Client: Which surface of the target does this minibinder cover?

Consultant: A patch of strands and neighbouring loops on a DUF2190 family protein, rich in threonine and alanine. The 93-residue binder lays its third and fourth helices across it.

Target: MSVRPTFTSGDVFTAANANILATSIVALNAQAGTAYTAALTDVGKLVNFTSSSAVVFTIPASGTVAFAVGDQINVYQSGSGQVTITPAATVTIRSAGSKLKTNAQYAVATCIKIATDEWIALGNLSA

Starting design: SLSKKVLMKELEKALKEIAKIMPKSVVKKLPELKKAFKKIIKKEDDKADLVQAIDRAFYKFLKKNGVSEKDTKKYMSKFEKALPKIFNKAAAS

Structure prediction before any mutation:
């Protein structure tokens, strides 16, 4: 299904399309593990890392997970474990000051795909 | 904490599964990759650095052994899907 549904006069307004509009609010994906790789289902969502141990959050290559340019994923550290935003092979993540780790419990950061194998990360980050 | 013994065991399992779809010429070279993994695991203690180094080592291995761009994407996808599960198992033990 398209990320942005389009409607033409006479179309049936389906439950699937209604649910896309209803999920325009940031939905949560709770993750208790210490390693996680971004999935297409995370686009527009907040991945909530609850672990008390250090967490590795990996941004995959375009060839392995086909995010669209402009896709964003939000990262939230609700547990005491620091989250490291980590590039998979061939991926570049750009961040001011090369800061890719959450800087405190309750830190939030956003990852945005800006080109093939190129992302930016911004938010409550430290080196 | 992370069990390096479990990590290496799970990595070998993942390579065994991927080997089923690789050409025999590449499979013959897998001991070289396993040796590289063992060196990385022995040297590196930071989990994020381990994930990155192991993932990059697999990529470099495929390129070194002349694997096509199309097949590289396929093998990398399978390996990278397995990596979080591997590390979560190693952390749970």
């Amino acid at each position: 299904m398209s990320v942005r549904p389009t409607f033409t006069s006479g179309d049936v307004f389906t439950a699937a399309n209604a649910n896309i509009l209803a999920t325009s609010i940031v939905a949560l994906n709770a993750q208790a593990g210490t390693a996680y790789t971004a999935a297409l289902t995370d686009v527009g969502k907040l991945v909530n890392f609850t672990s008390s141990s250090a967490v590795v959050f990996t941004i995959p290559a375009s060839g392995t997970v086909a995010f669209a340019v402009g896709d964003q994923i939000n990262v939230y550290q609700s547990g005491s474990g620091q989250v490291t935003i980590t590039p998979a092979a061939t991926v570049t993540i750009r961040s001011a000051g090369s800061k890719l780790k959450t800087n405190a419990q309750y830190a939030v950061a956003t990852c945005i795909k800006i080109a093939t194998d190129e992302w930016i990360a911004l938010g409550n980050l430290s080196a | 904490s992370l069990s390096k013994k479990v990590l290496m065991k799970e990595l070998e399992k993942a390579l065994k599964e991927i080997a089923k779809i690789m050409p025999k010429s590449v499979v013959k070279k897998l001991p070289e990759l396993k040796k590289a993994f063992k060196k990385i695991i022995k040297k590196e203690d930071d989990k994020a650095d381990l994930v990155q180094a192991i993932d990059r080592a697999f990529y470099k291995f495929l390129k070194k052994n002349g694997v096509s761009e199309k097949d590289t994407k396929k093998y990398m996808s399978k390996f990278e899907k397995a990596l979080p599960k591997i590390f979560n198992k190693a952390a749970a033990s």

All structures and binding changes here are computed by a prediction model, not measured in the lab.

Client: How do the helices sit at the start?

Consultant: Helix 3 covers target Val56, Thr84, Thr86 and Pro87, reaching the loop at Ala89 and Thr90. Helix 4 runs from target Gly63 and Thr64 to Thr34, Ala35 and Tyr36. Mutations are always in the binder, and each design is made from the running best and compared with it.

Client: What does Lys39→Arg do?

Consultant: It is predicted to be harmless, with no real gain. Position 39 is on helix 2, where neither positively charged side chain keeps contact with the target. The starting design remains the running best.

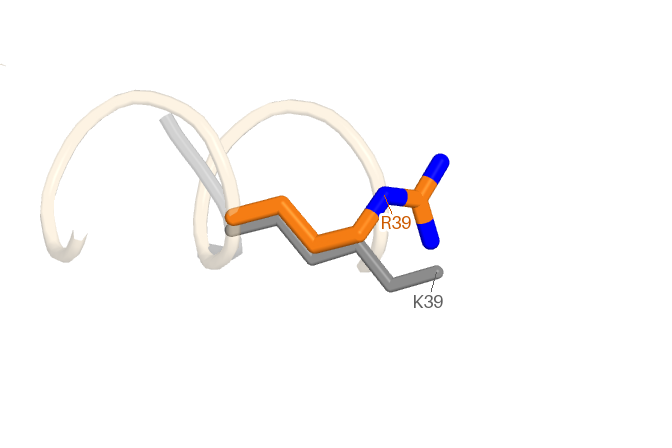
Lys39→Arg, with no target residue near enough to draw; close-ups show old side chains in gray, new ones in orange and target residues in blue. Throughout, dashed lines are the polar contacts of just the one model drawn; the text goes by what most predictions agree on, which may be fewer bonds.

Client: And Ala48→Leu/Arg56→Pro/Tyr59→Phe?

Consultant: This design is expected to be a much weaker binder, and it cannot be placed reliably on the target. Originally, Ala48 fits against target Val56 and Thr84, Arg56 grazes target Ala89, and Tyr59 covers target Ala89 and Thr90. Proline may disrupt the middle of helix 3, leucine may crowd its site, and phenylalanine lacks a hydroxyl, but these effects cannot be separated.

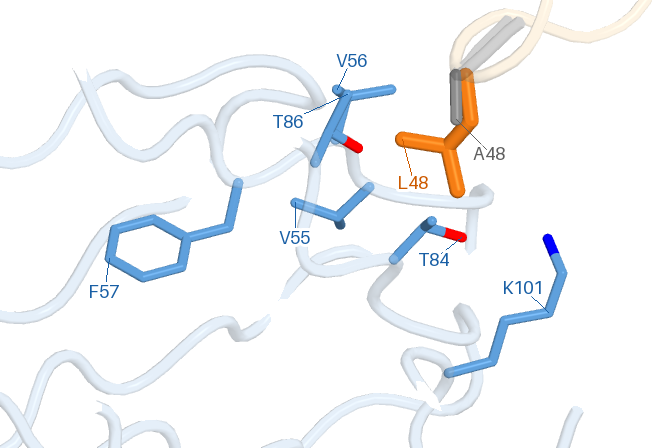
Ala48→Leu overlaid on the earlier pose, beside target Val56, Thr84 and Thr86.

Client: What about Lys47→Pro?

Consultant: It is predicted to be helpful, and becomes the running best. Lysine hydrogen-bonds to target Thr34 and the Ala54 backbone and rests on target Val56; proline only brushes that valine. Binder Asn88, meanwhile, gains packing against target Ala35. The contacts hardly explain the gain, but proline often suits the start of a helix and may steady helix 3.

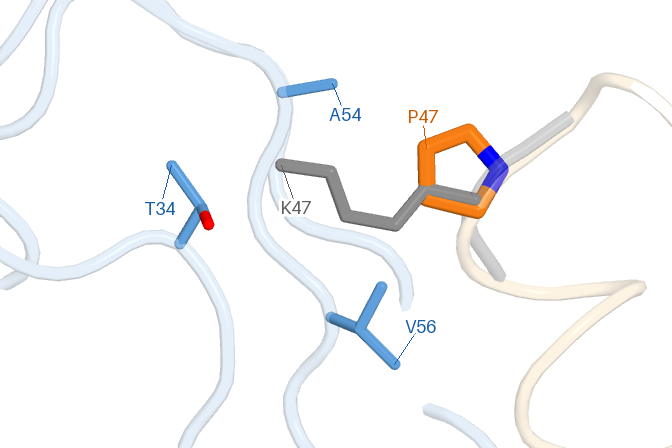
Lys47→Pro with target Thr34, Ala54 and Val56.

Client: How does Val51→Thr/Asp55→Met fare?

Consultant: It is predicted to be very harmful. Thr51 still meets target Val56, but brings a hydroxyl to a nonpolar contact. Met55 lies against target Thr58, Ala88 and Ala89, yet gives up aspartate's hydrogen bond to the Ala89 backbone. Either change could be responsible; touching more residues need not mean a better fit.

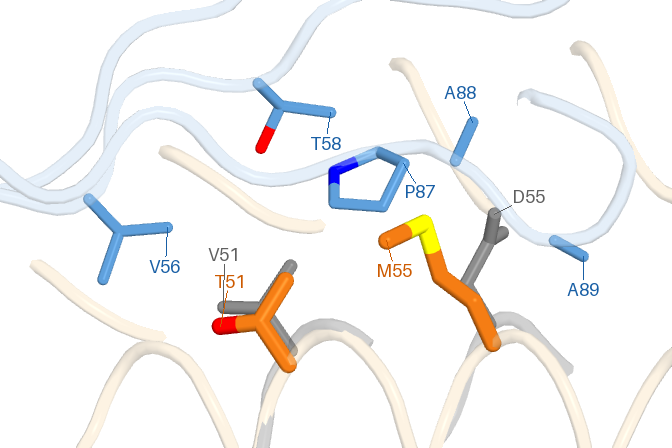
Val51→Thr/Asp55→Met with target Val56, Thr58, Ala88 and Ala89.

Client: And Val51→Glu/Tyr59→Asp?

Consultant: That design is expected to be a far weaker binder, with no dependable placement. Val51 against target Val56 and Tyr59 against target Ala89 and Thr90 both give way to acidic residues. Burying charges there without partners is probably costly.

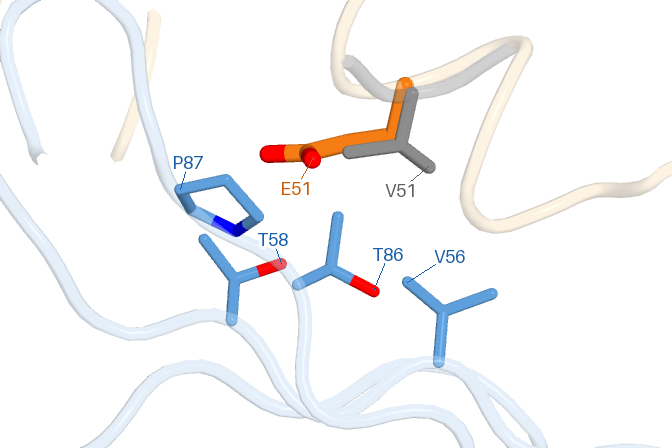
Val51→Glu overlaid on the earlier pose, near target Val56, Thr58 and Thr86.

Client: What happens with Pro47→Val/Val51→Glu/Ser77→Val?

Consultant: The combination is predicted to be very harmful, and the new contacts are too uncertain to read. Glutamate facing target Val56 is again a suspect. However, the design also removes the proline opening helix 3 and replaces the small serine against target Thr64.

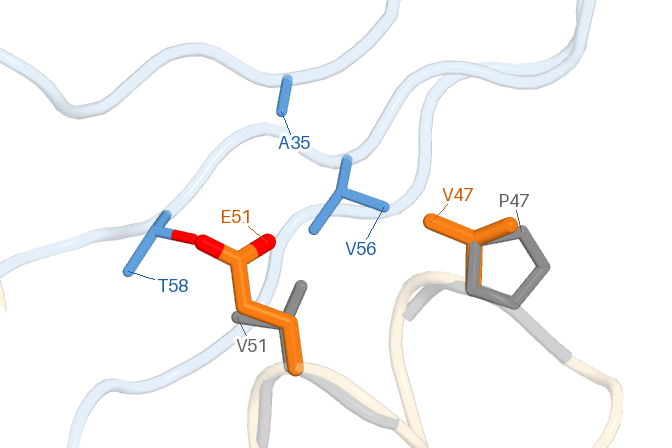
Pro47→Val and Val51→Glu overlaid on the earlier pose, with target Ala35, Val56 and Thr58.

Client: How about Asp55→Glu/Glu80→Asp/Asn88→Thr?

Consultant: It is expected to be a much weaker binder. Glu55 keeps the hydrogen bond to the target's Ala89 backbone. On helix 4, however, the shorter Asp80 loses the bond to target Thr64, and Thr88 loses asparagine's bonds to target Thr34 and the Thr34 and Ala35 backbone. Those losses plausibly matter most, since hydrogen bonds demand precise reach and direction.

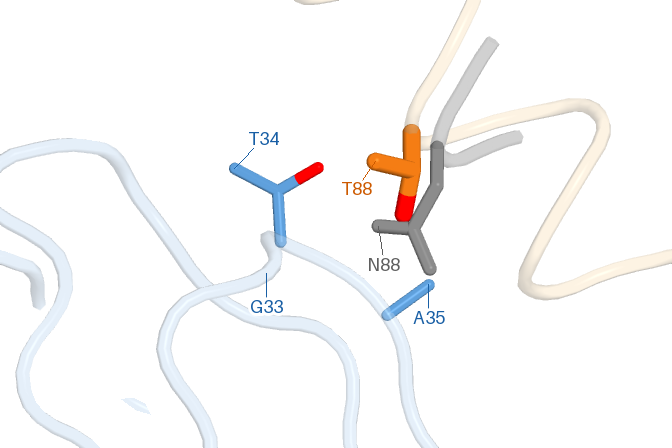
Asn88→Thr with target Gly33, Thr34 and Ala35.

Client: And Pro47→Trp/Phe87→Thr?

Consultant: The pair is predicted to be very harmful. Trp47 rests on target Val56 and Thr87 on target Ala35, where the old residues make only glancing contact, so the contacts do not explain it. Losing the proline or the bulky phenylalanine might unsettle the binder's own fold.

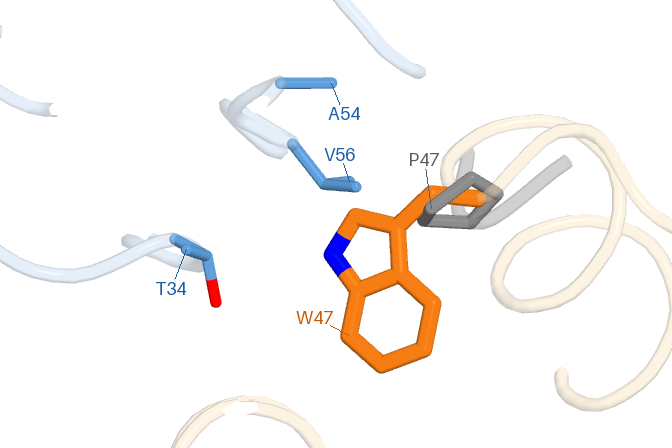
Pro47→Trp with target Thr34, Ala54 and Val56.

Client: What does Asp55→Glu/Tyr59→Asn/Asn88→Asp give?

Consultant: A design expected to be a far weaker binder, without a trustworthy bound arrangement. It lengthens the side chain bonded to target Ala89 and removes the ring covering that loop. Aspartate at 88 also cannot donate hydrogen bonds as asparagine can, which may matter beside target Thr34 and Ala35.

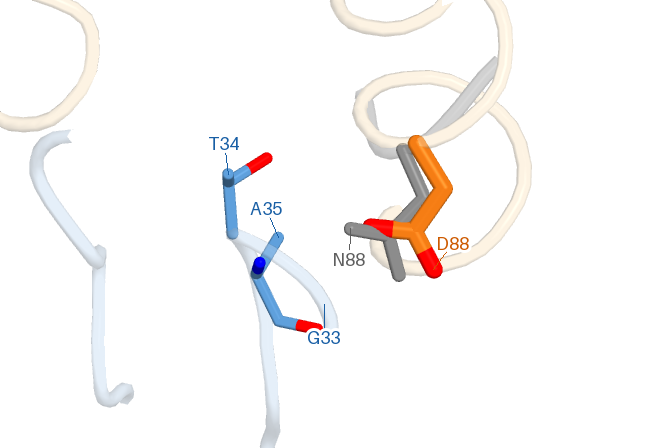
Asn88→Asp overlaid on the earlier pose, beside target Gly33, Thr34 and Ala35.

Client: And Asp46→Tyr/Pro84→Arg/Ala91→Gln?

Consultant: These mutations are predicted to be very harmful together, leaving the binder's position uncertain. In the running best, the loop residue Asp46 skims target Lys101, Pro84 sits on target Ala35, and Ala91 on target Thr34. All the replacements are larger, so crowding is a reasonable guess.

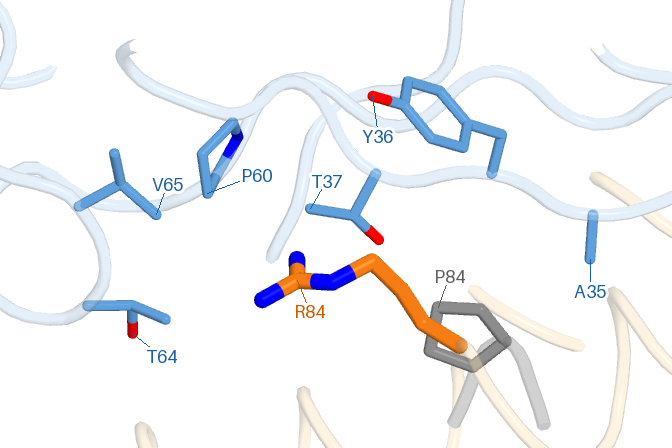
Pro84→Arg overlaid on the earlier pose, near target Ala35, Tyr36 and Thr37.

Client: What about Ala53→Gly/Lys81→Ile/Ser93→Ala?

Consultant: This design is expected to be a stronger binder, and all three mutations join Pro47 in the running best. Position 53 in helix 3 and position 93 at the chain's end have no lasting target contact before or after, while either residue at 81 only brushes target Thr64. The contacts offer no explanation, and no single mutation can take credit.

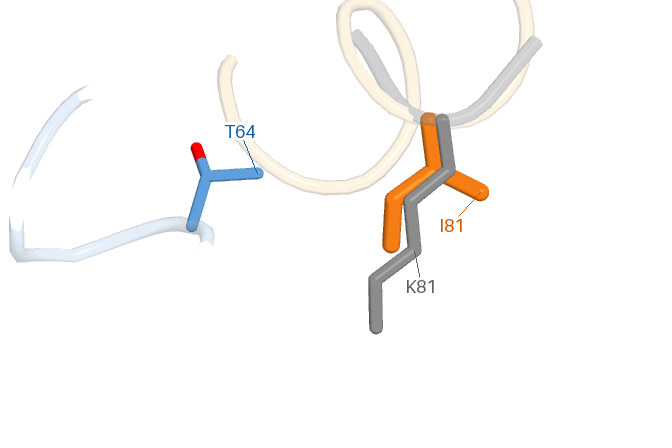
Lys81→Ile with target Thr64.

Client: How does Val51→Trp/Glu80→Asp fare?

Consultant: It is predicted to be helpful, and both mutations are carried forward. Trp51 keeps valine's contact with target Val56 and extends to Thr58, while binder Ala48 loses touch with that valine. Asp80 gives up the hydrogen bond to target Thr64. The broad ring probably compensates by covering more strand surface, though neither mutation is seen alone.

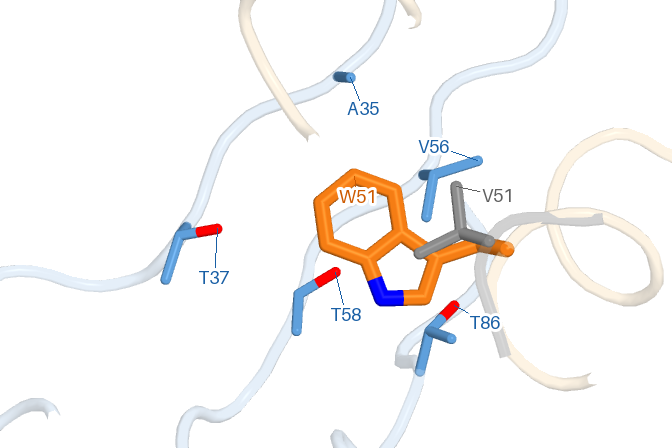
Val51→Trp with target Val56, Thr58 and their neighbours.

Client: And Met76→Glu/Ser77→Glu?

Consultant: That is expected to be a much weaker binder, with no reliable docking. Met76 lightly touches target Ala89, and Ser77 sits against target Thr64. Adjacent glutamates on helix 4 may be hard to accommodate beside these uncharged loop residues.

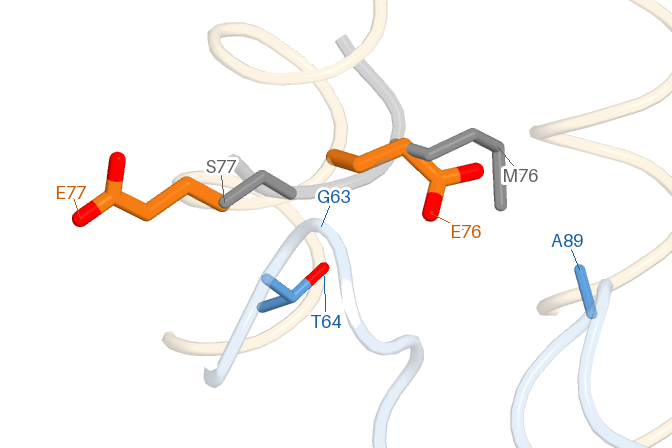
Met76→Glu/Ser77→Glu overlaid on the earlier pose, with target Gly63, Thr64 and Ala89.

Client: What does Gln52→Phe do?

Consultant: It is predicted to be very harmful on its own. Glutamine lies against target Thr86 and Pro87, whereas phenylalanine keeps only Pro87. The Thr86 contact also disappears with Lys39→Arg and Lys47→Pro, so its loss seems insufficient as an explanation. A rigid ring may fit this site less well than a flexible, polar side chain.

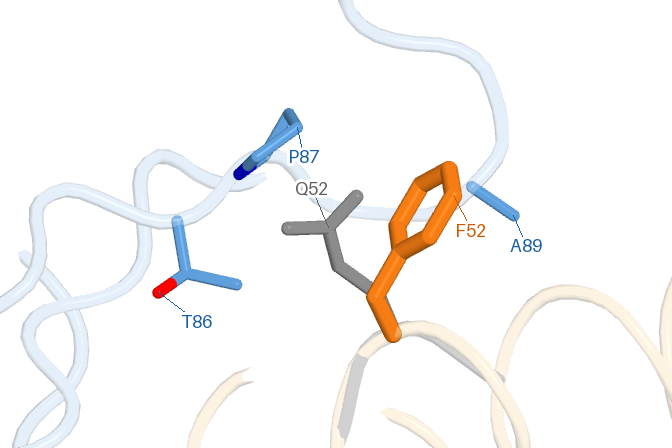
Gln52→Phe with target Thr86, Pro87 and Ala89.

Client: And Arg56→Gln?

Consultant: It is predicted to be harmless but no improvement, so arginine stays. Both side chains lean on target Ala89, suggesting that this contact does not need a positive charge.

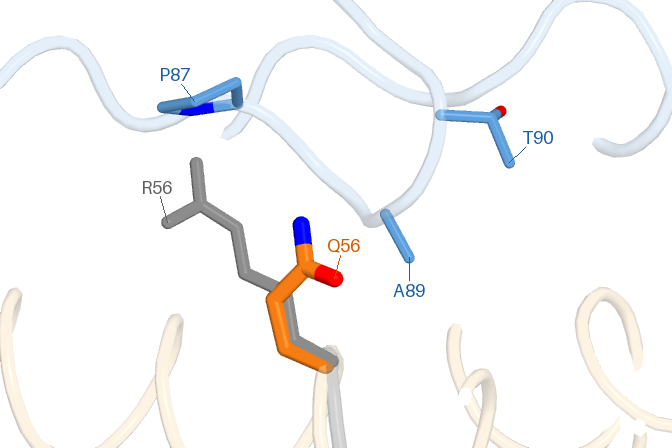
Arg56→Gln with target Pro87, Ala89 and Thr90.

Client: What about Asp46→Gln/Tyr59→Ile/Asp80→Trp?

Consultant: The design is expected to be a far weaker binder, and its placement is unresolved. In the running best, Asp46 forms a salt bridge with target Lys101, which neutral glutamine cannot make. Isoleucine removes the ring over target Ala89 and Thr90, and tryptophan adds bulk where Asp80 grazes target Thr37, Thr64 and Ala88. Any of these could contribute.

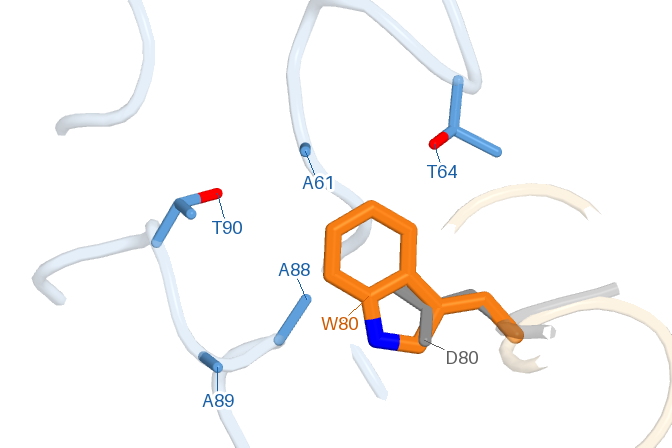
Asp80→Trp overlaid on the earlier pose, near target Thr64, Ala88 and Ala89.

Client: And Pro84→Leu?

Consultant: It is predicted to be harmful, so proline stays. Leucine keeps the contact with target Ala35 and adds Tyr36, but binder Asn88, one turn along helix 4, loses its hydrogen bonds to target Thr34. The larger side chain may nudge the helix out of position.

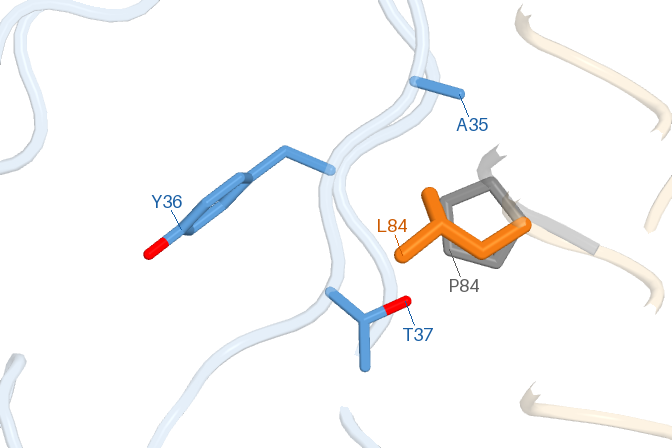
Pro84→Leu with target Ala35, Tyr36 and Thr37.

Client: Which design is best overall?

Consultant: The one carrying Lys47→Pro/Val51→Trp/Ala53→Gly/Glu80→Asp/Lys81→Ile/Ser93→Ala, which is expected to be a much stronger binder than the starting design.

Final design: SLSKKVLMKELEKALKEIAKIMPKSVVKKLPELKKAFKKIIKKEDDPADLWQGIDRAFYKFLKKNGVSEKDTKKYMSKFDIALPKIFNKAAAA

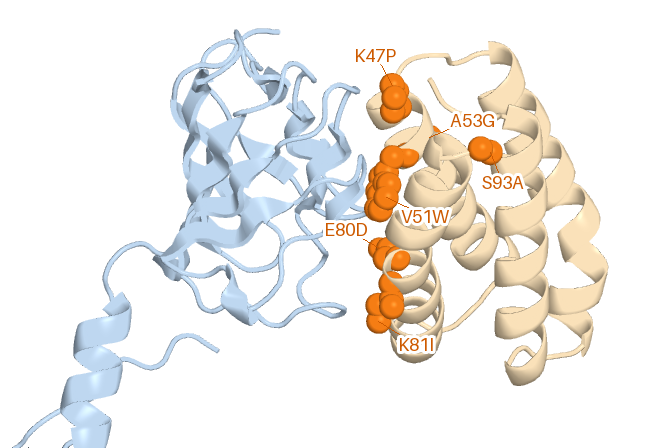
The final complex, with the target pale blue, the binder pale orange and side chains that differ from the start as orange spheres.

Client: So what does this target want from a binder?

Consultant: The predictions favor close packing, held in place by a few polar contacts. On binder helix 3, they favor proline at 47, a small residue at 48, a large hydrophobic one at 51 over target Val56 and Thr58, and glutamine at 52. Binder Asp55 bonds to the target's Ala89 backbone, Tyr59 covers that loop, and Asp46 pairs with target Lys101. On helix 4, they favor compact residues at 77, 84 and 91, with Asn88 hydrogen-bonding to target Thr34 and Ala35.

They disfavor phenylalanine at binder position 52 and leucine at 84. Less certainly, because the evidence comes from combined mutations, they argue against acidic residues at 51, 59, 76 and 77, proline in the middle of helix 3, and replacing Tyr59 or Asn88.